# Tuning a helical minibinder against a rubrerythrin domain

The binder covered a largely helical surface of the rubrerythrin diiron-binding domain-containing protein from *Sporohalobacter salinus*. Hydrophobic side chains ran along this surface among charged and polar ones, with a cysteine-rich loop at one end.

Target: MPAQKEDFEMPNTYCAAIEKALLGEHGAVELYRKIMFGLCTQRHRDMLFEIISDEIKHSSKWNFLYSKNCCGCPCD

Starting 92-residue binder: DSKKKFKKLKKEFNKEFKKLQKKQEKAVKELKKLVKKLKKIEDDDDGDDDDIDKVLMKISDVLKPITTVMLSIVKLMKKYRKKLEKLEKKAK

Structure prediction before any mutation:
């Protein structure tokens, strides 16, 4: 079984994975928007808003990593 | 020659990417304002359940453009990656 990742021949596989991670962050925020209306206490809503904030921060980090590693020349 | 085309493609991507990031930042600022407003209403004993529901609806409405921009960034990334692959094939 080929356990080796084709890192040398397919660098875009890594970049497609970052795109999938971003889709996950997007889907999570959409799902959490629905959960918001089911929470009955300020404390639970505050926890959810912190979670949403973290997902958006994750998205920004993925954006940065993509721009540095997937746009040709990262050395700037 | 190929170097020039890669540089031009990167510049076009960065321009559109920056526009989308600004949109996301603006909507996140509005989200933070609404979350703060909700906390004030909930901390105030005079807070009305109707006022809480109104702010929750506004928060939900702001989350929509945030997720739209997040998806637009992914679409831009996929478009850029396909163009890079095409340029790499031609350079070969």
């Amino acid at each position: 079984m080929p356990a080796q990742k084709e890192d040398f021949e397919m660098p875009n596989t890594y970049c497609a994975a970052i795109e999938k991670a971003l889709l996950g962050e997007h889907g999570a925020v959409e799902l959490y928007r629905k959960i918001m209306f089911g929470l009955c206490t300020q404390r639970h809503r505050d926890m959810l808003f912190e979670i949403i904030s973290d997902e958006i921060k994750h998205s920004s980090k993925w954006n940065f990593l993509y721009s540095k590693n997937c746009c040709g020349c990262p050395c700037d | 020659d190929s170097k020039k085309k890669f540089k031009k493609l990167k510049k076009e991507f960065n321009k559109e990417f920056k526009k989308l990031q600004k949109k996301q930042e603006k909507a996140v600022k509005e989200l933070k304002k609404l979350v703060k407003k909700l906390k004030k209403i909930e901390d105030d004993d005079d807070g009305d359940d109707d006022d809480i529901d109104k702010v929750l609806m506004k928060i939900s409405d702001v989350l929509k453009p945030i997720t739209t921009v997040m998806l637009s960034i992914v679409k831009l990334m996929k478009k850029y990656r396909k163009k890079l692959e095409k340029l790499e094939k031609k350079a070969k």

The binder's second helix supplied most contacts, including those with target Leu22, Arg33 and Phe37, while its first helix reached target Phe49, Asn63 and Cys71. All structures and binding changes were computed by a model, not measured. Each mutant was built on and compared with the best design so far, called the reference.

## L31Y+K78T

L31Y+K78T was predicted to improve binding and became the reference. In helix 1, Leu31 had only grazed target Ile56, whereas tyrosine lay against target Phe49 and Ile52 and hydrogen-bonded to the Phe49 backbone. In helix 2, Thr78 replaced lysine's packing against target Glu19 with a hydrogen bond. Either could have contributed.

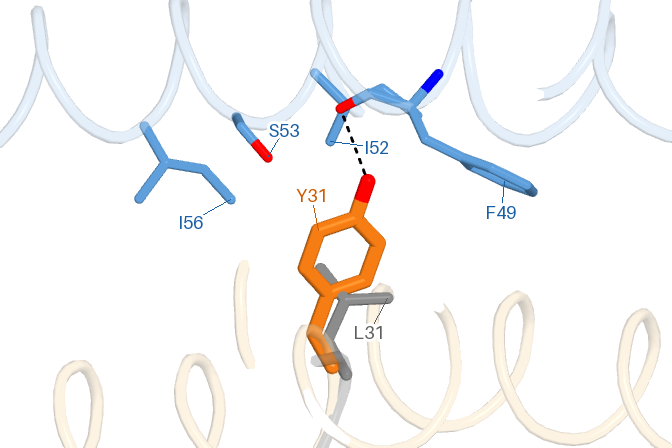
L31Y beside target Phe49, Ile52 and Ile56, with the old side chain gray, the new one orange and target residues blue. The close-ups each come from a single predicted structure, whose polar contacts are dashed; only those that persist from model to model count as bonds in the text.

## F17N

F17N came out ahead in the prediction and was kept. The helix 1 phenylalanine had rested on target Asn63 and Ser67, and asparagine hydrogen-bonded to both. This polar patch probably suited an amide better than a hydrophobic ring.

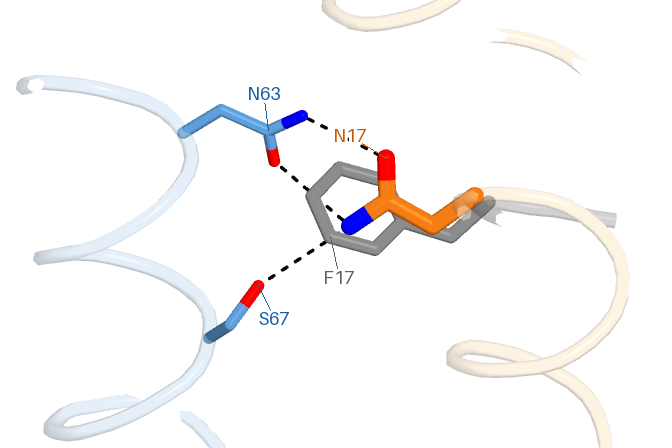
F17N with target Asn63 and Ser67.

## D43K+I59K

D43K+I59K was predicted to destabilize the complex severely and was discarded. Binder Asp43 had hydrogen-bonded to target Gln42, and binder Ile59 had touched target Met36 and Phe49. The mutant could not be placed reliably, so the cost of burying a charge at 59 remained only a plausible explanation.

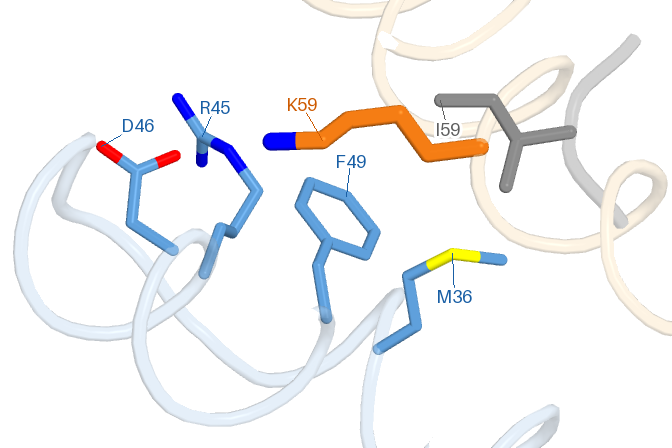
I59K laid onto the reference pose, near target Met36 and Phe49.

## F13I+L71A

The F13I+L71A mutant was predicted to bind worse. Isoleucine lost the ring's contacts with target Tyr66 and Ser67, while binder position 71 merely brushed target His26 before and after. Lost aromatic packing seemed the likelier cause.

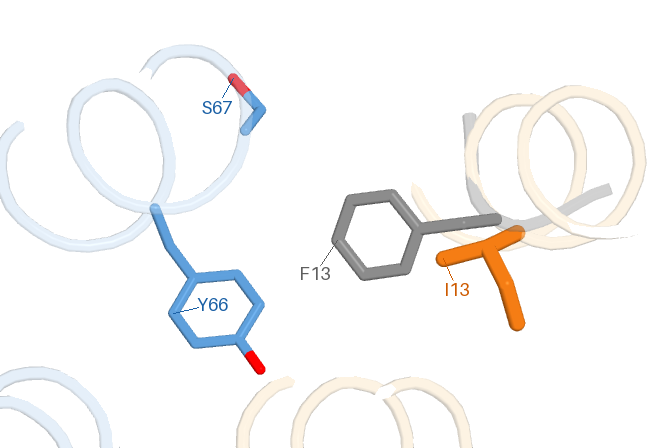
F13I with target Tyr66 and Ser67.

## K39Q+M57I

K39Q+M57I was predicted to be harmless but, like any tie, was not retained. Binder Gln39 gained a hydrogen bond to target Asp46, and binder Ile57 preserved methionine's contact with target Phe37. Surface hydrogen bonds compete with water and often add little.

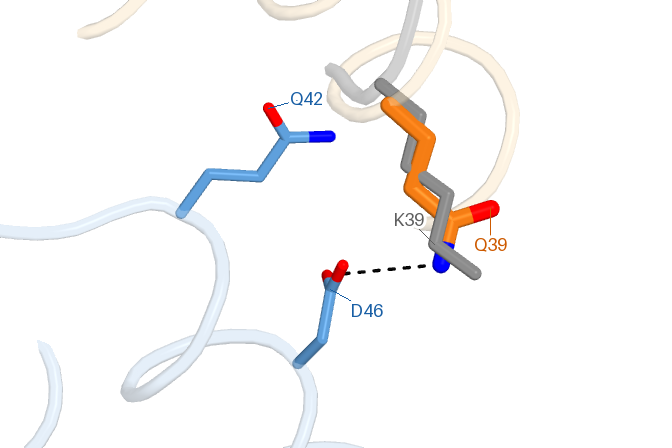
K39Q near target Gln42 and Asp46.

## F13Y

F13Y left predicted binding essentially unchanged. The ring still met target Tyr66 and Ser67 and now hydrogen-bonded to that serine, but binder Asn17 lost its own bond there, perhaps cancelling the gain.

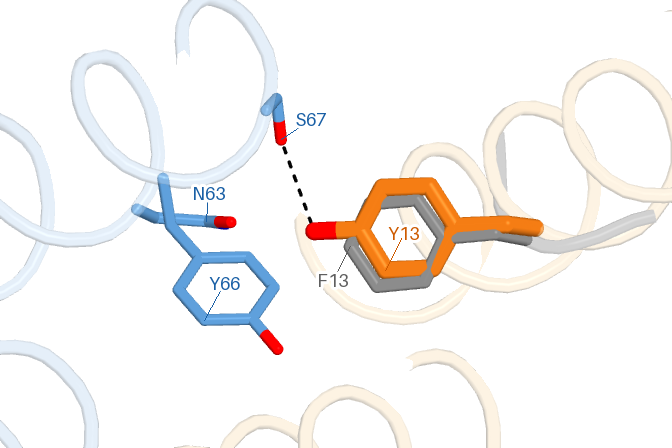
F13Y beside target Asn63, Tyr66 and Ser67.

## D53Q+S60D+Y80F

Together, D53Q+S60D+Y80F were predicted to stabilize the complex, and all three helix 2 mutations were carried forward. Asp60 turned serine's hydrogen bond with target Arg33 into a salt bridge, a plausible but unisolated source of the gain. Binder Gln53 skimmed target Phe37, and binder Phe80 stayed against target Cys71 without tyrosine's hydrogen bond. Binder Phe6 also gained contacts along the cysteine-rich loop.

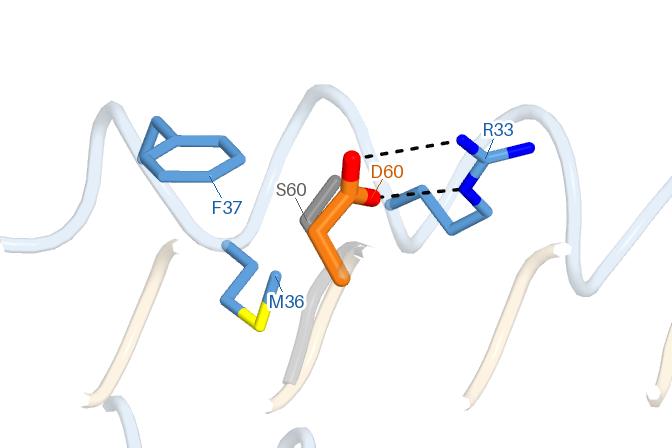
S60D with target Arg33, Met36 and Phe37.

## L56Q+K64Q+R81I

L56Q+K64Q+R81I came out behind in the prediction. Binder Gln56 largely gave up leucine's packing against target Met36, Phe37 and Arg45. Binder Ile81 touched target Cys15 and Tyr66 but forfeited the salt bridge to target Glu19. A hydrogen bond from binder Gln64 to target Arg33 apparently did not compensate.

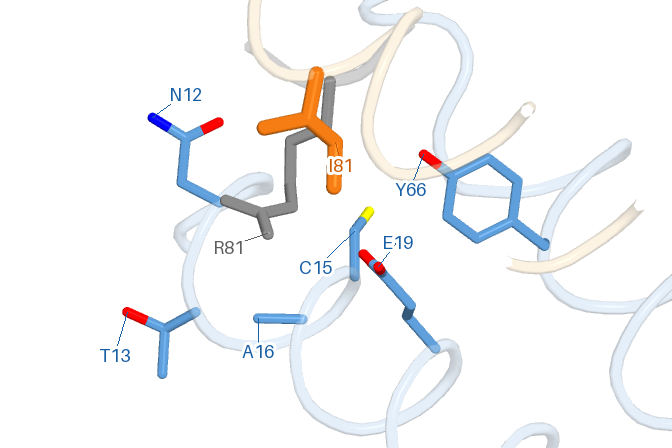
R81I among target Cys15, Ala16, Glu19 and Tyr66.

## Q21E+L63E+A91K

Q21E+L63E+A91K was predicted to impair binding. Binder Glu63 formed a salt bridge with target Arg33 but lost leucine's contact with target Ile52, possibly a poor trade in hydrophobic surroundings. Binder Glu21 hydrogen-bonded to target Asn63, and binder position 91 still made no lasting contact.

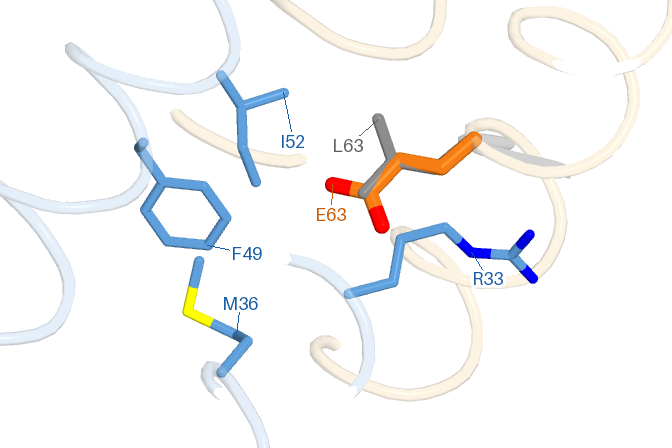
L63E with target Arg33, Met36, Phe49 and Ile52.

## Y31F+I52Q+E88L

The prediction put Y31F+I52Q+E88L level with the reference. Binder Phe31 kept the packing on target Phe49 and Ile52, suggesting that tyrosine's hydrogen bond was dispensable. Binder Gln52 gained a hydrogen bond to target Arg45, while binder position 88 lost touch with target Pro74.

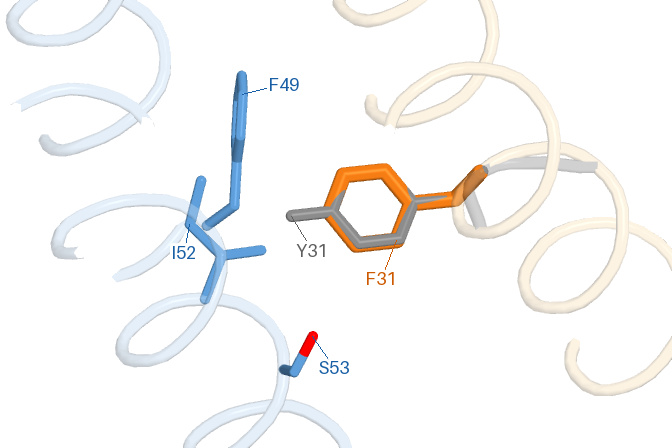
Y31F beside target Phe49, Ile52 and Ser53.

## F13M+K39E+L63S

F13M+K39E+L63S was predicted to be harmful. Binder Met13 maintained contact with target Tyr66 and Cys71, but the binder's small Ser63 no longer reached target Ile52, and its Glu39 put negative charge near target Asp46. Lost packing and repulsion may both have mattered.

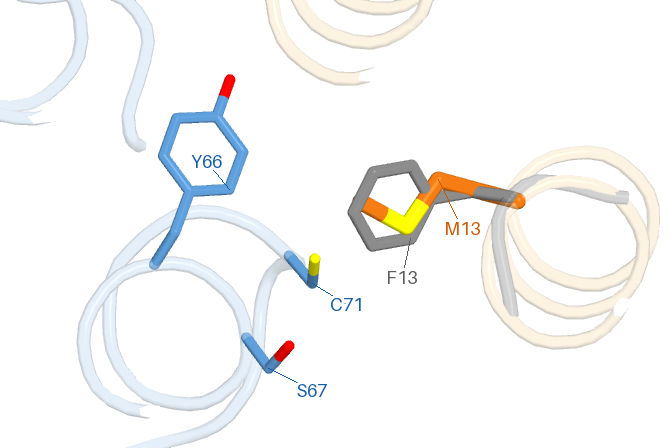
F13M with target Tyr66, Ser67 and Cys71.

## D43E+L63K+F80V

D43E+L63K+F80V came out far behind in the prediction. Binder Lys63 hydrogen-bonded to the backbone of target Tyr32, but left target Ile52 and brought positive charge toward target Arg33. Binder Glu43 and Val80 lost hold of target Gln42 and Cys71, respectively. Every replacement of binder Leu63 had accompanied a setback, though always alongside other mutations.

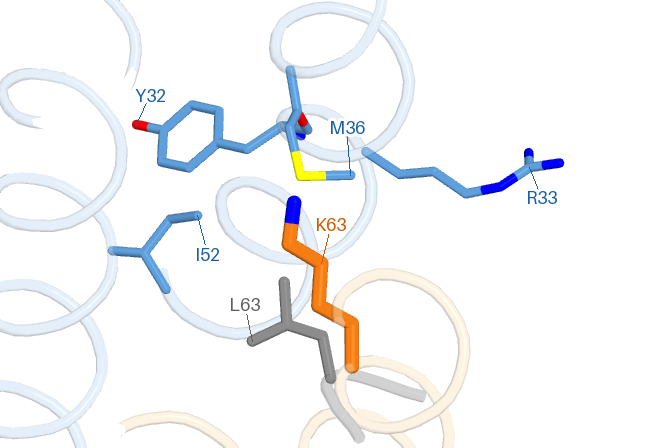
L63K among target Tyr32, Arg33, Met36 and Ile52.

## K64S+T67Q

K64S+T67Q made little difference to predicted binding. Binder Ser64 mostly withdrew from target Arg33. Binder Gln67 exchanged threonine's hydrogen bond to target Glu30 for bonds to the target's Arg33 and His26 backbone, seemingly an even trade.

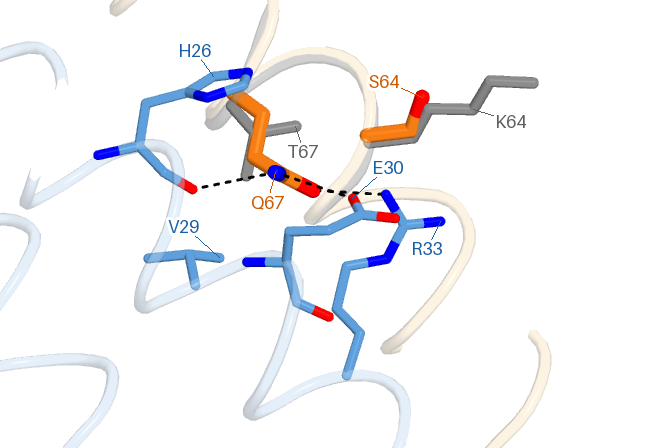
T67Q and K64S with target His26, Val29, Glu30 and Arg33.

## M70N+L71A+F80Y

With M70N+L71A+F80Y, the binder was predicted to bind worse. Its Met70 had spanned target Glu25, His26, Val29, Ile56 and Ser59, whereas asparagine offered only a hydrogen bond to that serine. Losing this broad packing probably hurt. Binder Ala71 also loosened contact with target His26, while binder Tyr80 remained against target Cys71.

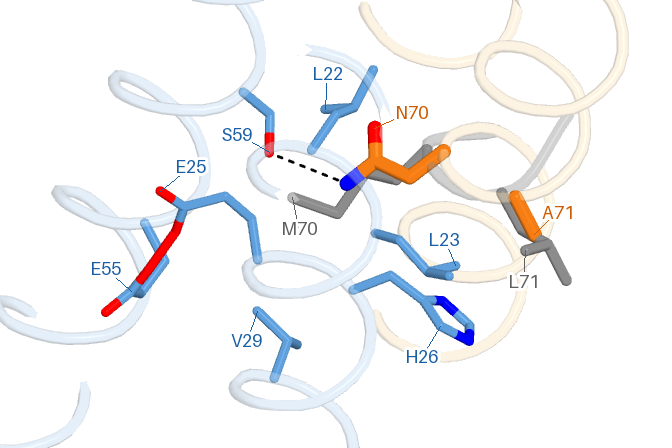
M70N and L71A near target Glu25, His26, Val29 and Ser59.

## K64A

K64A alone was predicted to be harmless. Lysine had leaned on target Arg33, which alanine scarcely reached. That packing may have been worth little because it brought like charges together.

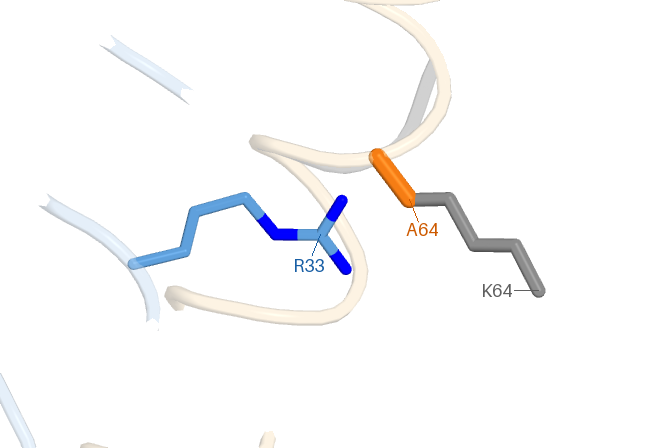
K64A beside target Arg33.

## F13Y+E42A

F13Y+E42A was predicted to be helpful and became the reference. Binder Tyr13 touched target Cys71 but no longer Tyr66. Binder Ala42 stayed against target Gln42, shedding both a salt bridge to target Arg45 and a like-charge approach to target Asp46. Because F13Y had been neutral in an earlier reference, relief of that repulsion was a reasonable, unproven explanation.

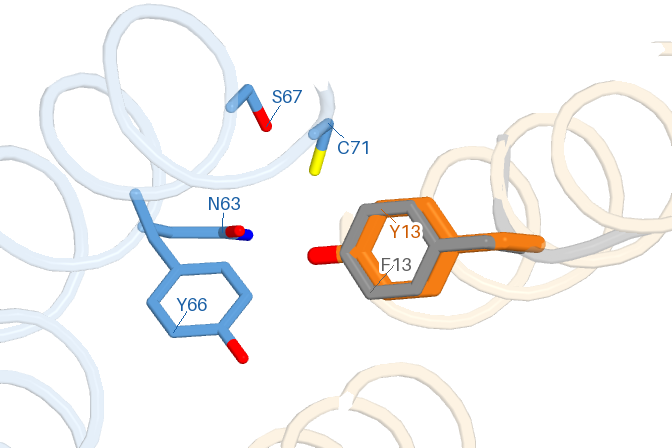
F13Y with target Asn63, Tyr66, Ser67 and Cys71.

## F6W+K39L

F6W+K39L tied with the reference in the prediction. Binder Trp6 lay along the same loop as phenylalanine and added hydrogen bonds to the backbone of target Cys71 and Gly72. Binder position 39 remained marginal. The contacts did not explain the lack of gain.

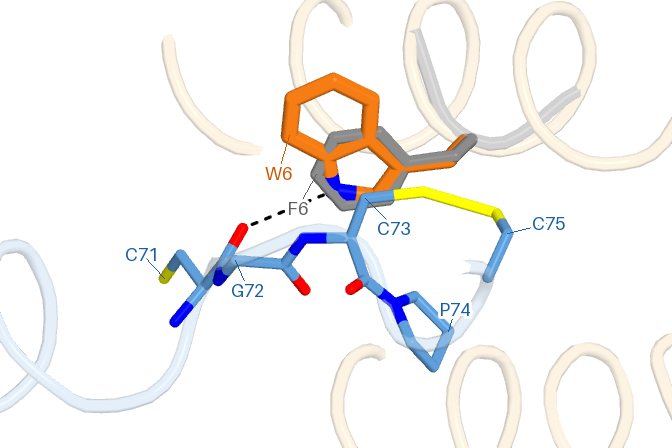
F6W beside target residues Cys71 through Cys75.

## T67F+F80V

T67F+F80V was predicted to impair binding greatly. Binder Phe67 lost the hydrogen bond to target Glu30 and set a bulky ring against that glutamate and target His26, Val29 and Arg33, a mostly polar site. Binder Val80 hardly reached target Cys71, and binder Ser2 and Phe6 lost loop contacts. Both mutants containing F80V fared very poorly, hinting that the loop needed a larger side chain there.

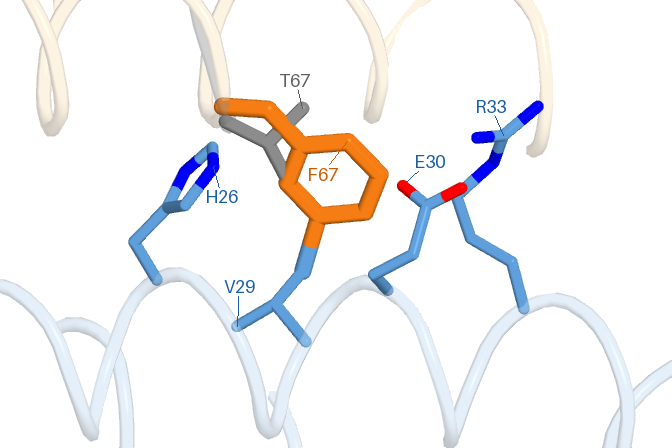
T67F among target His26, Val29, Glu30 and Arg33.

## Y31V

Y31V was predicted to be neutral and was not kept. Valine lost tyrosine's contacts with target Phe49 and Ile52, perhaps offset as binder Gln24 reached target Ile56 and Ser59. The ring therefore appeared inessential in this reference.

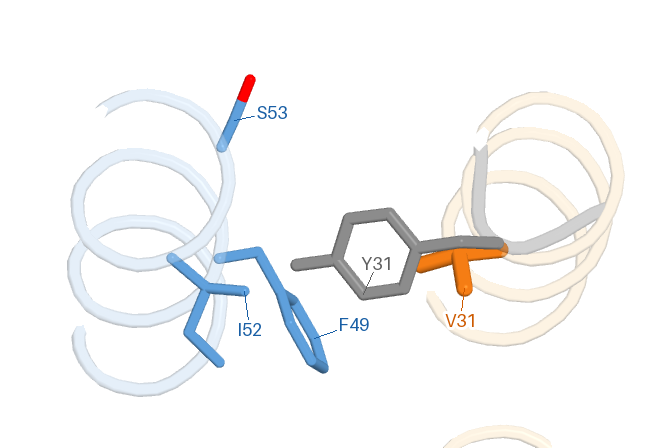
Y31V with target Phe49, Ile52 and Ser53.

## The final design and what the target favored

The best design carried F13Y+F17N+L31Y+E42A+D53Q+S60D+K78T+Y80F. It was predicted to bind far better than the start, with a confidently modelled interface.

Final binder: DSKKKFKKLKKEYNKENKKLQKKQEKAVKEYKKLVKKLKKIADDDDGDDDDIQKVLMKIDDVLKPITTVMLSIVKLMTKFRKKLEKLEKKAK

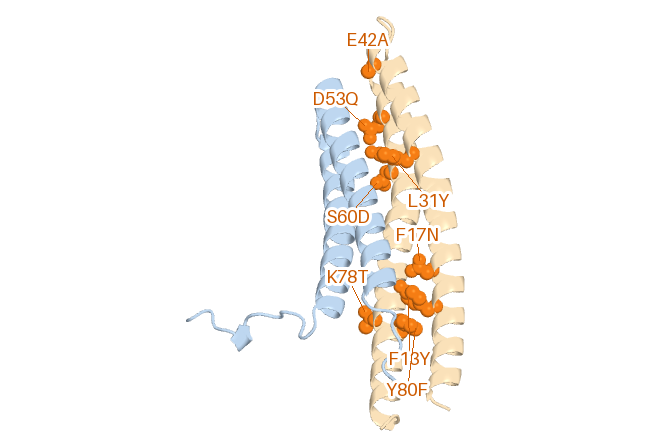
The final complex, with the target pale blue, the binder pale orange and mutated side chains as orange spheres.

The predictions favored a hydrophobic stripe on binder helix 2: Leu56, Ile59 and Leu63 over target Met36, Phe37, Phe49 and Ile52, and Met70 across target Val29 and Ile56. Near target Cys71, they favored aromatic rings at binder positions 13 and 80.

Around this packing, they favored matched polar partners: binder Asn17 for target Asn63, binder Asp60 for target Arg33, and binder Thr78 and Arg81 for target Glu19. Only the Asn17 gain was isolated, so the other preferences were inferred from combined mutations. Binder position 67 accepted threonine or glutamine, and positions 31 and 64 tolerated varied side chains.

With the same caution, the predictions argued against charged or polar residues in the stripe, acidic residues facing target Asp46, a bulky ring at binder position 67, and smaller branched side chains at 13 or 80.